# Substitutions at the interface of a minibinder and TfoX

The surface covered by this 94-residue minibinder lay on the putative competence protein TfoX from Actinomycetes. It comprised a pair of strands, the short loop joining them, the N-terminus and a neighbouring loop. All structures and binding changes described here were computed from predicted complexes, not measured.

Target sequence: MSTNKDTVARILEQLEPLDVRARAMFGEYGLYCDEKVVGLICGDVLYVKPTEISAEFGSDADLAPPYPGAKEYYRVPEERFHDVDRLHAFIQRTADALPLPKKKPPKKAKPKVQK

Starting binder: HYSEEAKRRLISLVESMIKILEKYETREEIARQLRKLAKEHPKDFRIVARFMKELHGEYKGEMTIEKPIKVIAPPPGPEDLKVFKSKLTAKLNQ

Predicted structure:
């Protein structure tokens, strides 16, 4: 199982102008909004992390693990991408519901990640 | 071709790597702990490294902090290794 870069590019385009980016993870991708992990893109499908607001946007029938052994996320079928305002609200409000990352350094410098 | 015990041992090694990445904050300490782990389990570590290379493509950069390669993925974090663990488990069960 893996995710095509073209799928990631299409998803990111659909999410403009939200503050989103994707990060490669062994053939799948993490989706970030406001520097929080809001979801995963696995097997060419978007999965959104459950939060207290998720029931406004999805149902229990959408819950599935993005990869074997993972916690359940809300699977977002491509037909929902046509409702852009709803998709954006889902992503942005998921980010808003998640805690800020704890490990940011106190300096404003970008984290130094060895290349 | 791996016994059930060997599969469990390899997965346990990846779990140990995840714990190291979650516990230590500096790259220097993480590297020291990973080197220690590799010395304790040299054959298994080599096998895991081969699977990581296969699943990640032709990543040729060292796990050292010396030199970045021109086009590289960022170093794996704990979430990356959790995805890797799931894919390794599937691979070992084929």
């Amino acid at each position: 199982m893996s995710t095509n870069k073209d799928t990631v590019a299409r998803i990111l385009e659909q999410l403009e102008p939200l503050d989103v980016r994707a990060r490669a993870m062994f053939g799948e991708y993490g989706l970030y909004c406001d520097e929080k992990v809001v979801g995963l893109i696995c097997g060419d499908v978007l999965y959104v992390k459950p939060t207290e607001i998720s029931a406004e946007f999805g149902s229990d029938a959408d819950l599935a693990p993005p990869y074997p052994g993972a916690k359940e996320y809300y699977r977002v079928p491509e037909e929902r991408f046509h409702d852009v305002d709803r998709l954006h609200a889902f992503i942005q409000r998921t980010a808003d519901a998640l805690p800020l990352p704890k490990k940011k350094p106190p300096k404003k410098a970008k984290p130094k990640v060895q290349k | 071709h791996y016994s059930e015990e060997a599969k469990r041992r390899l997965i346990s090694l990846v779990e140990s790597m995840i714990k190291i990445l979650e516990k230590y904050e500096t790259r220097e300490e993480i590297a020291r702990q990973l080197r220690k782990l590799a010395k304790e389990h040299p054959k298994d570590f080599r096998i895991v490294a081969r699977f990581m290379k296969e699943l990640h493509g032709e990543y040729k950069g060292e796990m050292t902090i010396e030199k970045p390669i021109k086009v590289i993925a960022p170093p794996p974090g704990p979430e990356d290794l959790k995805v890797f663990k799931s894919k390794l488990t599937a691979k070992l069960n084929q």

At the start, binder Met52, His56 and Phe84 lay against target Phe26 in the short loop. Along the binder's fifth helix, Asp80 met target Arg23 and Met25, Val83 and Ser86 rested on target Tyr67, and Lys87 paired with target Glu28. Each trial made one substitution in the working design, meaning the best binder up to that point.

## The fifth helix and nearby loops

Relative to the starting design, P76K was predicted to bind about the same. Binder Pro76, in the loop before the fifth helix, only grazed target Arg23, and lysine did likewise in a shifted pose. Neither side chain appeared to contribute much in this setting, and proline stayed.

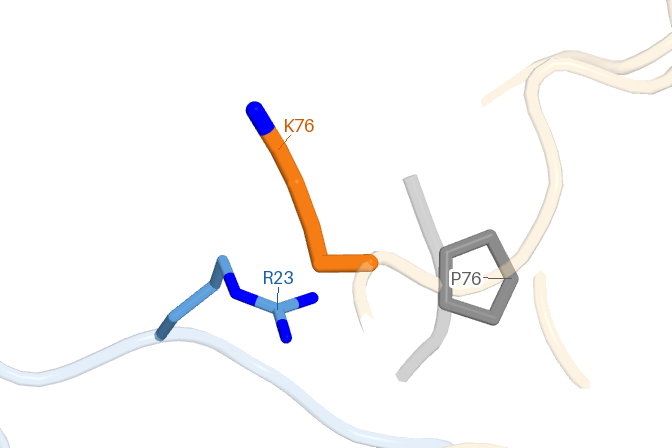
P76K near target Arg23, with the old binder laid onto the new pose and, as in all close-ups, the old side chain gray, the new one orange and target residues blue. Here and below, any dashes link polar atoms that lie close in one sampled model; the discussion ignores those that don't recur across predictions.

The L81R variant's predicted engagement with the target faded. Binder Leu81, in the fifth helix, had no consistent target contact, yet with arginine there the complex could not be modelled reliably. No lost contact explained this, though the leucine may have supported the binder's own fold.

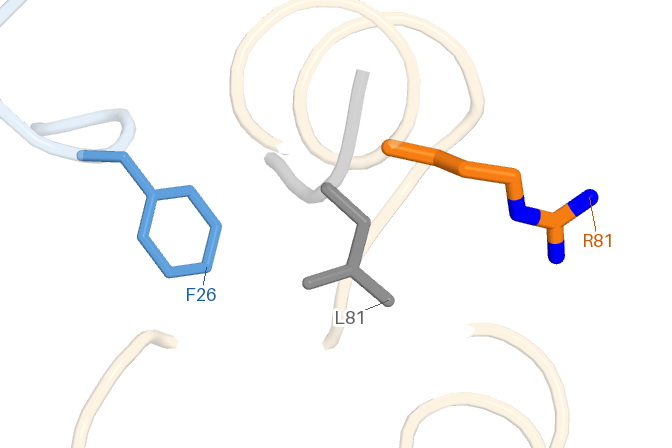
L81R, shown with target Phe26.

According to the prediction, K87M made the binder worse at holding the target. Binder Lys87 had hydrogen-bonded to the backbone of target Met1 and Phe26, while lying against target Glu28 and forming a salt bridge with it. The variant had no dependable pose. Methionine offers a long chain but no charged amino group, so the loss of those polar interactions was the likely cause.

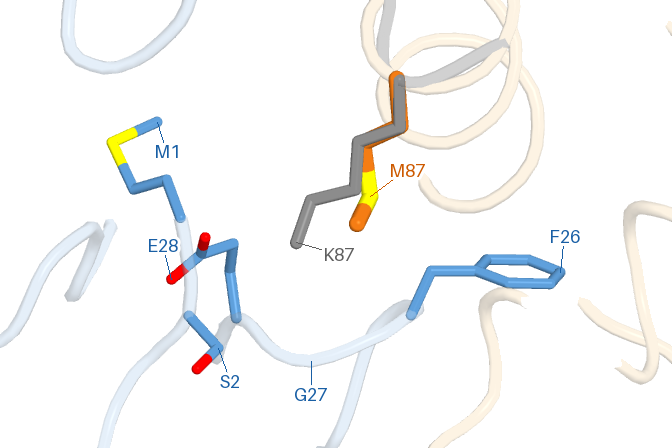
K87M laid onto the earlier design's pose, with target Met1, Ser2, Phe26, Gly27 and Glu28.

Once Y59I was in the sequence, computed affinity was essentially unchanged. Binder Tyr59, a loop residue, had made no lasting contact, whereas isoleucine rested on target Ala24. The pose moved, and binder Met63 reached target Lys5. These additions brought no net benefit, so the substitution was not carried forward.

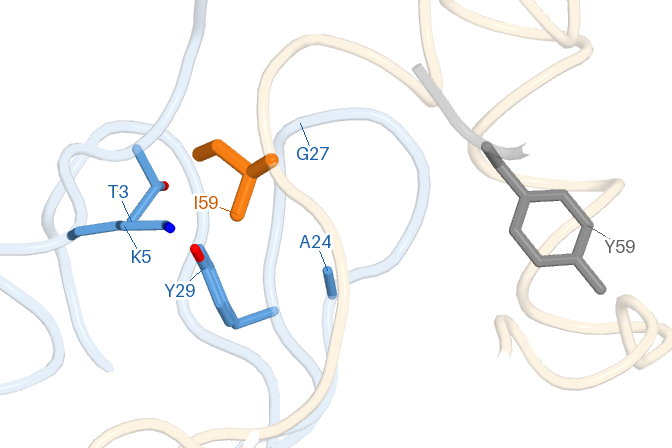
Y59I with target Thr3, Lys5, Ala24, Gly27 and Tyr29, the old binder laid onto the new pose.

Carrying L81Q, the binder was expected to attach less firmly. Like arginine before it, glutamine left the binder's placement uncertain, although Leu81 had no regular partner on the target. Since glutamine is neutral, charge alone could not account for both results. A need for a hydrophobic residue at this point in the helix would fit them both.

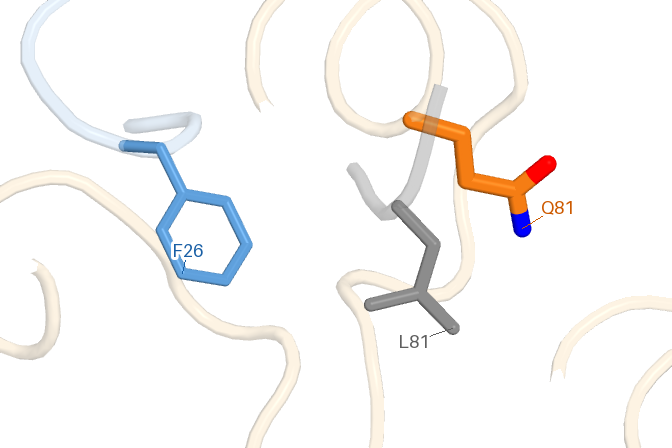
L81Q laid onto the earlier design's pose, with target Phe26.

## Opposite the target's arginines and its phenylalanine loop

Relative to the working design, still the starting sequence, P74E was predicted to bind better. Binder Pro74, in the fourth helix, had only brushed target Arg23. Glutamate lay along that residue and formed salt bridges with both it and target Arg21, which apparently outweighed the nearby negative charge of target Glu35. The pose shifted, and binder Val83 gained contact with target Glu28. P74E joined the working design.

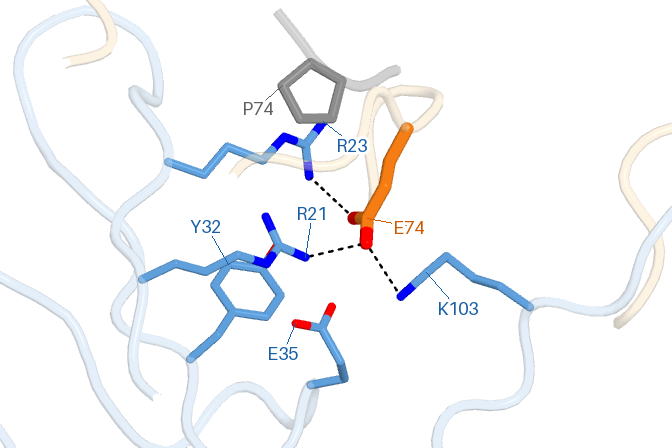
P74E with target Arg21, Arg23, Tyr32, Glu35 and Lys103, the old binder laid onto the new pose.

The M52Q variant's engagement with the target weakened in the model. Binder Met52, in the third helix, sat against target Phe26. Glutamine kept that contact, and binder Ile72 picked up another with target Arg21. The two side chains are similar in length, so the difference probably lay in chemistry: an amide is more costly to bury against an aromatic ring than methionine's thioether.

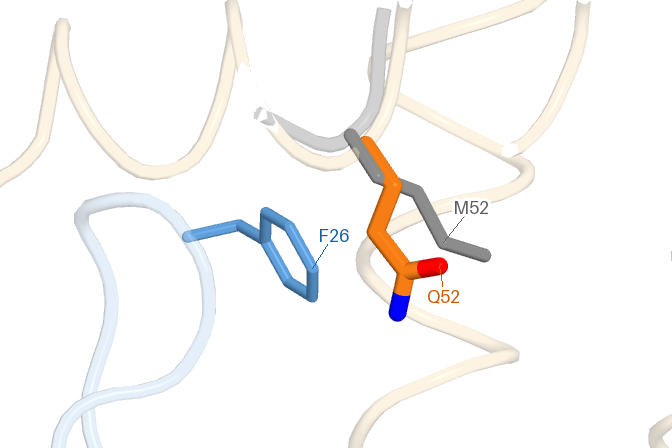
M52Q, shown with target Phe26.

According to the prediction, F84M left the binder no better or worse at holding the target. Methionine took over the contact that binder Phe84 had made with target Phe26 from the fifth helix. As the pose adjusted, binder Leu55, Asp80 and Leu81 met that ring, binder Tyr59 left it, and binder Glu74 moved away from target Glu35. A flexible hydrophobic side chain seemed an adequate stand-in for the aromatic one, but the working design kept Phe84.

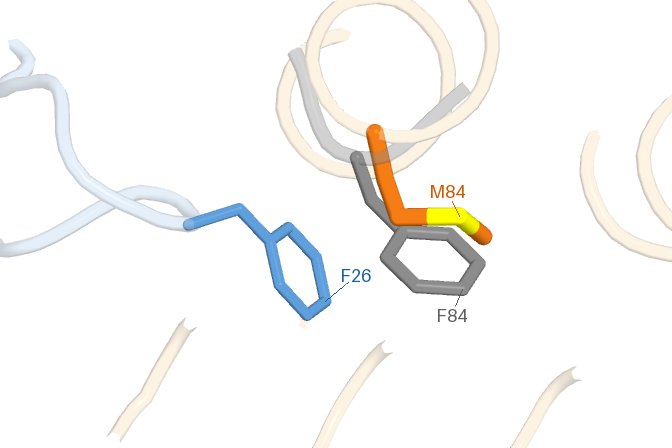
F84M, shown with target Phe26.

## The face of the fifth helix

Once V83N was in the sequence, predicted affinity was far lower. Binder Val83 had nestled against target Glu28 and Tyr67, and with asparagine no trustworthy arrangement of the complex emerged. Asparagine is close to valine in size but polar, so it plausibly spoiled a nonpolar contact with the tyrosine ring.

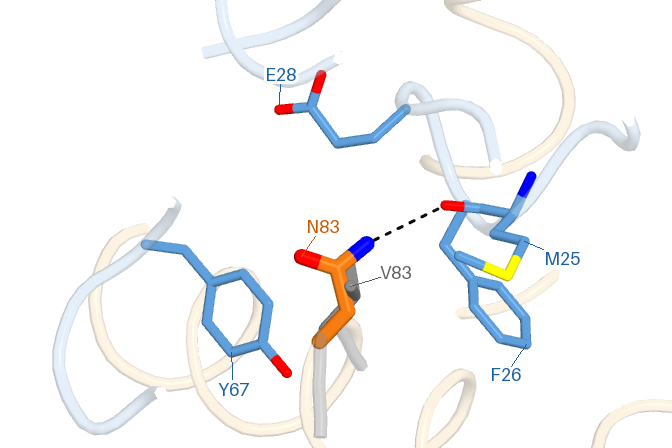
V83N, shown with target Met25, Phe26, Glu28 and Tyr67.

Carrying E79K, the binder was expected to attach much less firmly. In the working design, binder Glu79 lay against target Met25 and Leu40 and hydrogen-bonded to target Tyr67. The lysine variant could not be placed with confidence. Lysine cannot accept a hydrogen bond as a carboxylate does, and its positive charge may also have been unwelcome near target Lys49.

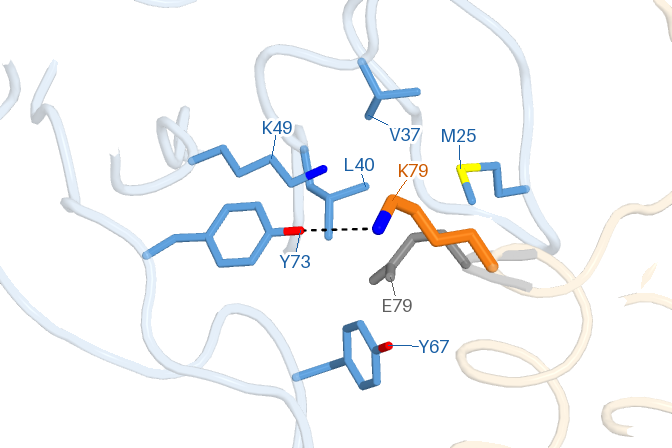
E79K, shown with target Met25, Val37, Leu40, Lys49, Tyr67 and Tyr73.

Relative to the working design, D80A was predicted to bind far better. Binder Asp80 had formed a salt bridge with target Arg23 and touched target Met25, while alanine sat against both target Met25 and Phe26. In the altered pose, binder Pro76 reached target Phe26 and binder Glu79 reached target Val37. Binder Glu74 lost its salt bridge to target Arg21 but also drew away from target Glu35.

A reasonable reading is that a methyl group suited this hydrophobic spot much better than a carboxylate, which must shed water to fit there, and that the better fit was worth more than the salt bridges given up. D80A was carried forward alongside P74E.

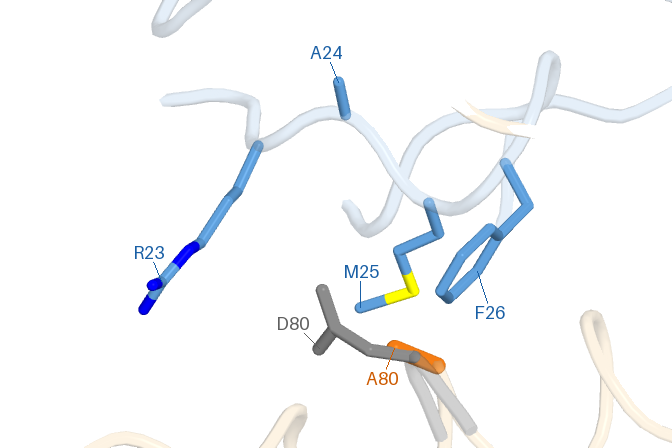
D80A, shown with target Arg23, Ala24, Met25 and Phe26.

## Around target Phe26

The M52F variant's modelled engagement with the target declined. Phenylalanine contacted target Phe26 just as binder Met52 had, but the pose changed. The contacts alone did not explain the loss. Taken with M52Q, it suggested that this position preferred a side chain both nonpolar and flexible, and methionine stayed.

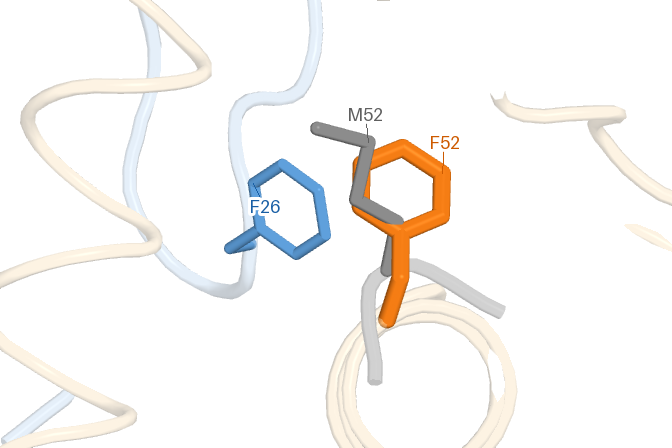
M52F, shown with target Phe26.

According to the prediction, H56D made the binder better at holding the target. By this stage binder His56, in the loop after the third helix, only skimmed target Phe26, whereas aspartate settled against it in a shifted pose. Aspartate is not an obvious partner for an aromatic ring, so its smaller size or its effect on loop shape may have mattered more than its charge. H56D entered the working design.

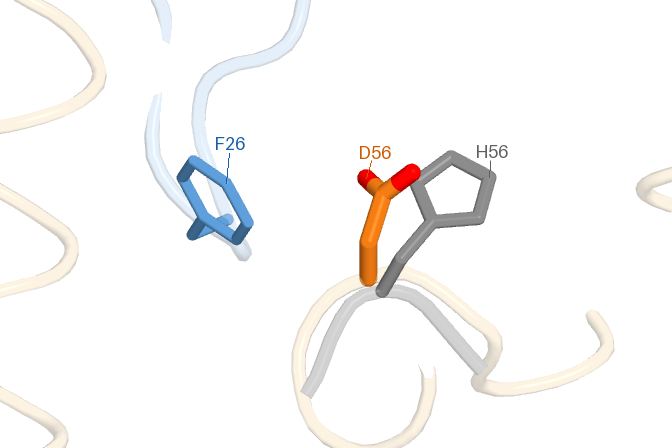
H56D, shown with target Phe26.

Once P75M was in the sequence, computed affinity was higher. Binder Pro75 had no persistent target contact in the working design. Methionine reached from this loop position to target Phe26, and its backbone hydrogen-bonded to target Lys103. Next door, binder Pro76 traded its contact with target Phe26 for one with target Arg23. The longer, pliable side chain probably covered the ring more effectively, and P75M was kept.

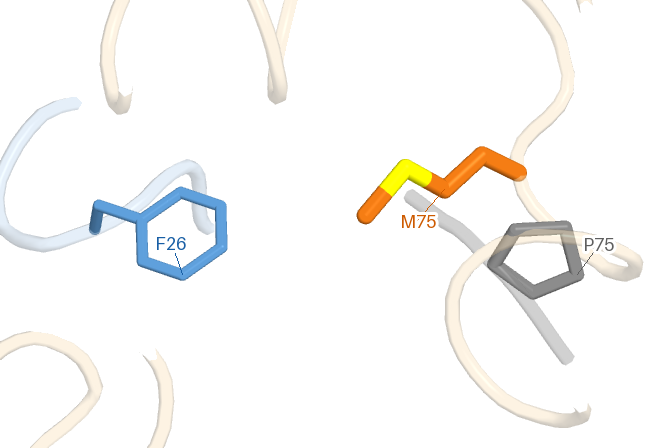
P75M with target Phe26, the old binder laid onto the new pose.

## The loops at the edges of the interface

Carrying P76A, the binder was expected to attach less firmly. Binder Pro76 now rested on target Arg23 and Tyr32, while alanine made only glancing contact with those residues and target Lys103. Losing the proline ring probably cost that packing. The earlier tolerance of lysine was consistent with this, because Pro76 had then scarcely reached the target. Proline was retained.

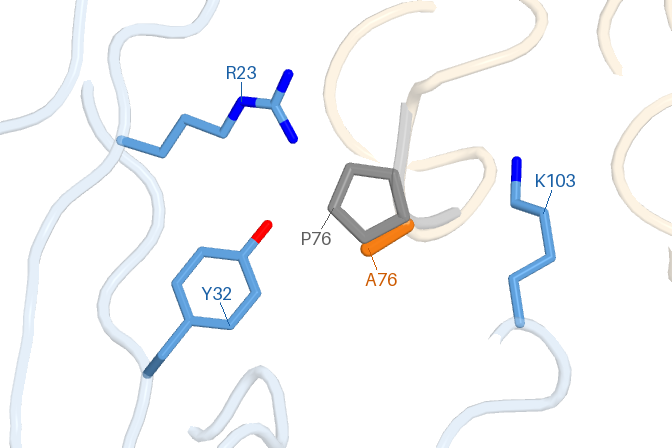
P76A, shown with target Arg23, Tyr32 and Lys103.

Relative to the working design, E58M was predicted to bind about equally well. Binder Glu58, in the loop after the third helix, made only marginal contact with Lys115 at the target's C-terminus, and so did methionine. The negative charge seemed to be doing little in this design, and the substitution was not adopted.

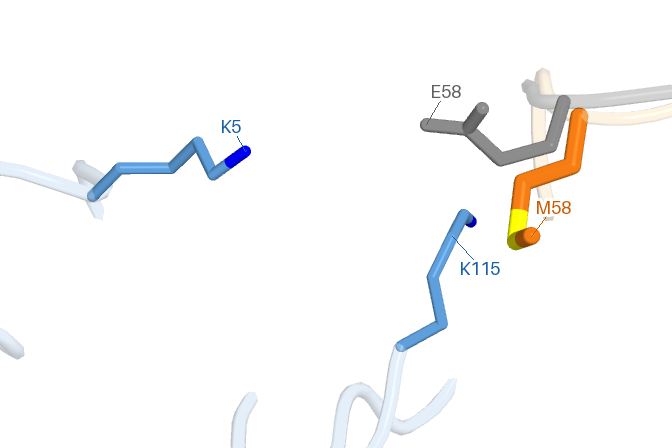
E58M, shown with target Lys5 and Lys115.

The E58D variant's predicted engagement with the target remained steady. Aspartate kept the charge on a shorter side chain and lay against target Lys115, which binder Glu58 had only grazed. Chain ends are often mobile, which may be why the fuller contact added nothing. Glu58 stayed in the working design.

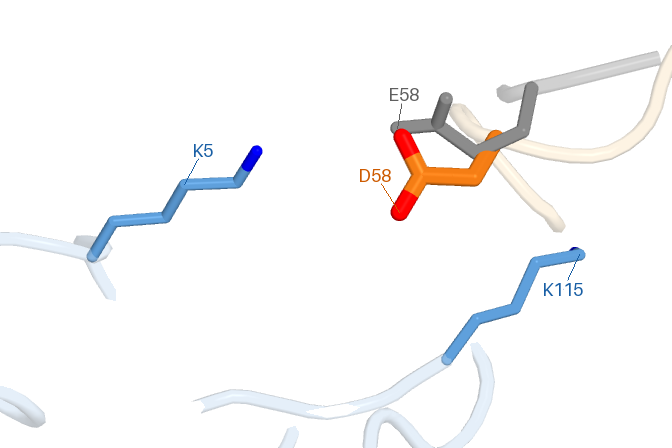
E58D, shown with target Lys5 and Lys115.

According to the prediction, G57P made the binder better at holding the target. Binder Gly57 had no stable contact, whereas proline fitted against target Phe26 and Gly27, and neighbouring binder Glu58 gained a salt bridge with target Lys5. Proline adds nonpolar surface and restricts the backbone, so it may have both filled a gap and held the loop in a useful shape. G57P was carried forward.

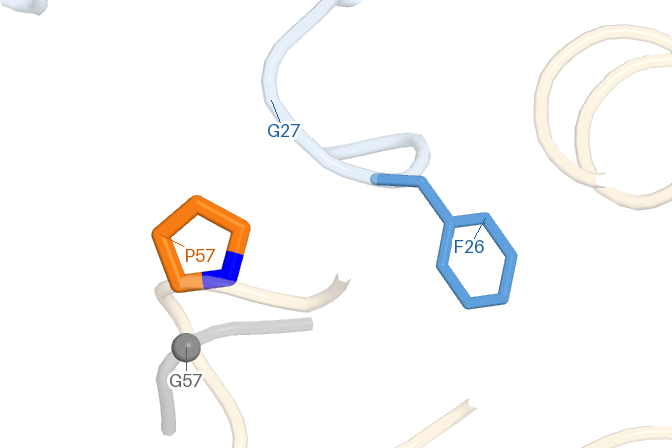
G57P, shown with target Phe26 and Gly27.

## The whole interface

The best design overall combined H56D+G57P+P74E+P75M+D80A. It was predicted to bind far better than the start, and its interface was modelled with confidence.

Final binder: HYSEEAKRRLISLVESMIKILEKYETREEIARQLRKLAKEHPKDFRIVARFMKELDPEYKGEMTIEKPIKVIAEMPGPEALKVFKSKLTAKLNQ

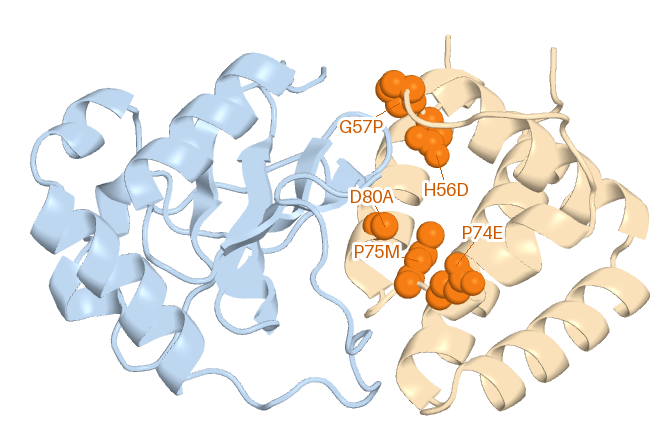
The whole final complex, with the target pale blue, the binder pale orange and the side chains that differ from the start as orange spheres.

Above all, the predictions favored a close, mostly nonpolar enclosure for target Phe26, supplied by binder Met52, Asp56, Pro57, Met75, Ala80 and Phe84. Flexible methionine suited binder positions 52 and 75, small alanine suited 80, and proline suited 57. Position 84 accepted phenylalanine or methionine, while 56 was the polar exception, preferring aspartate to histidine.

Around that centre, they favored nonpolar binder Val83 against target Tyr67 and the ring of binder Pro76 against target Arg23 and Tyr32. Charged residues fitted where the target offered a complement: in the final complex, binder Glu79 paired with target Lys49, and binder Lys87 with target Glu28 and the nearby backbone. Glutamate at binder position 74 helped when introduced opposite the target's arginines, although it was not among the final contacts.

The substitutions the predictions most disfavored were asparagine at binder position 83 and charge reversal at 79, and aspartate at 80 fared far worse than alanine despite its salt bridge. They also argued against removing the amino group of binder Lys87, putting glutamine or phenylalanine at 52, trimming Pro76 to alanine, or placing a polar or charged residue at 81, even though leucine there had no consistent contact with the target.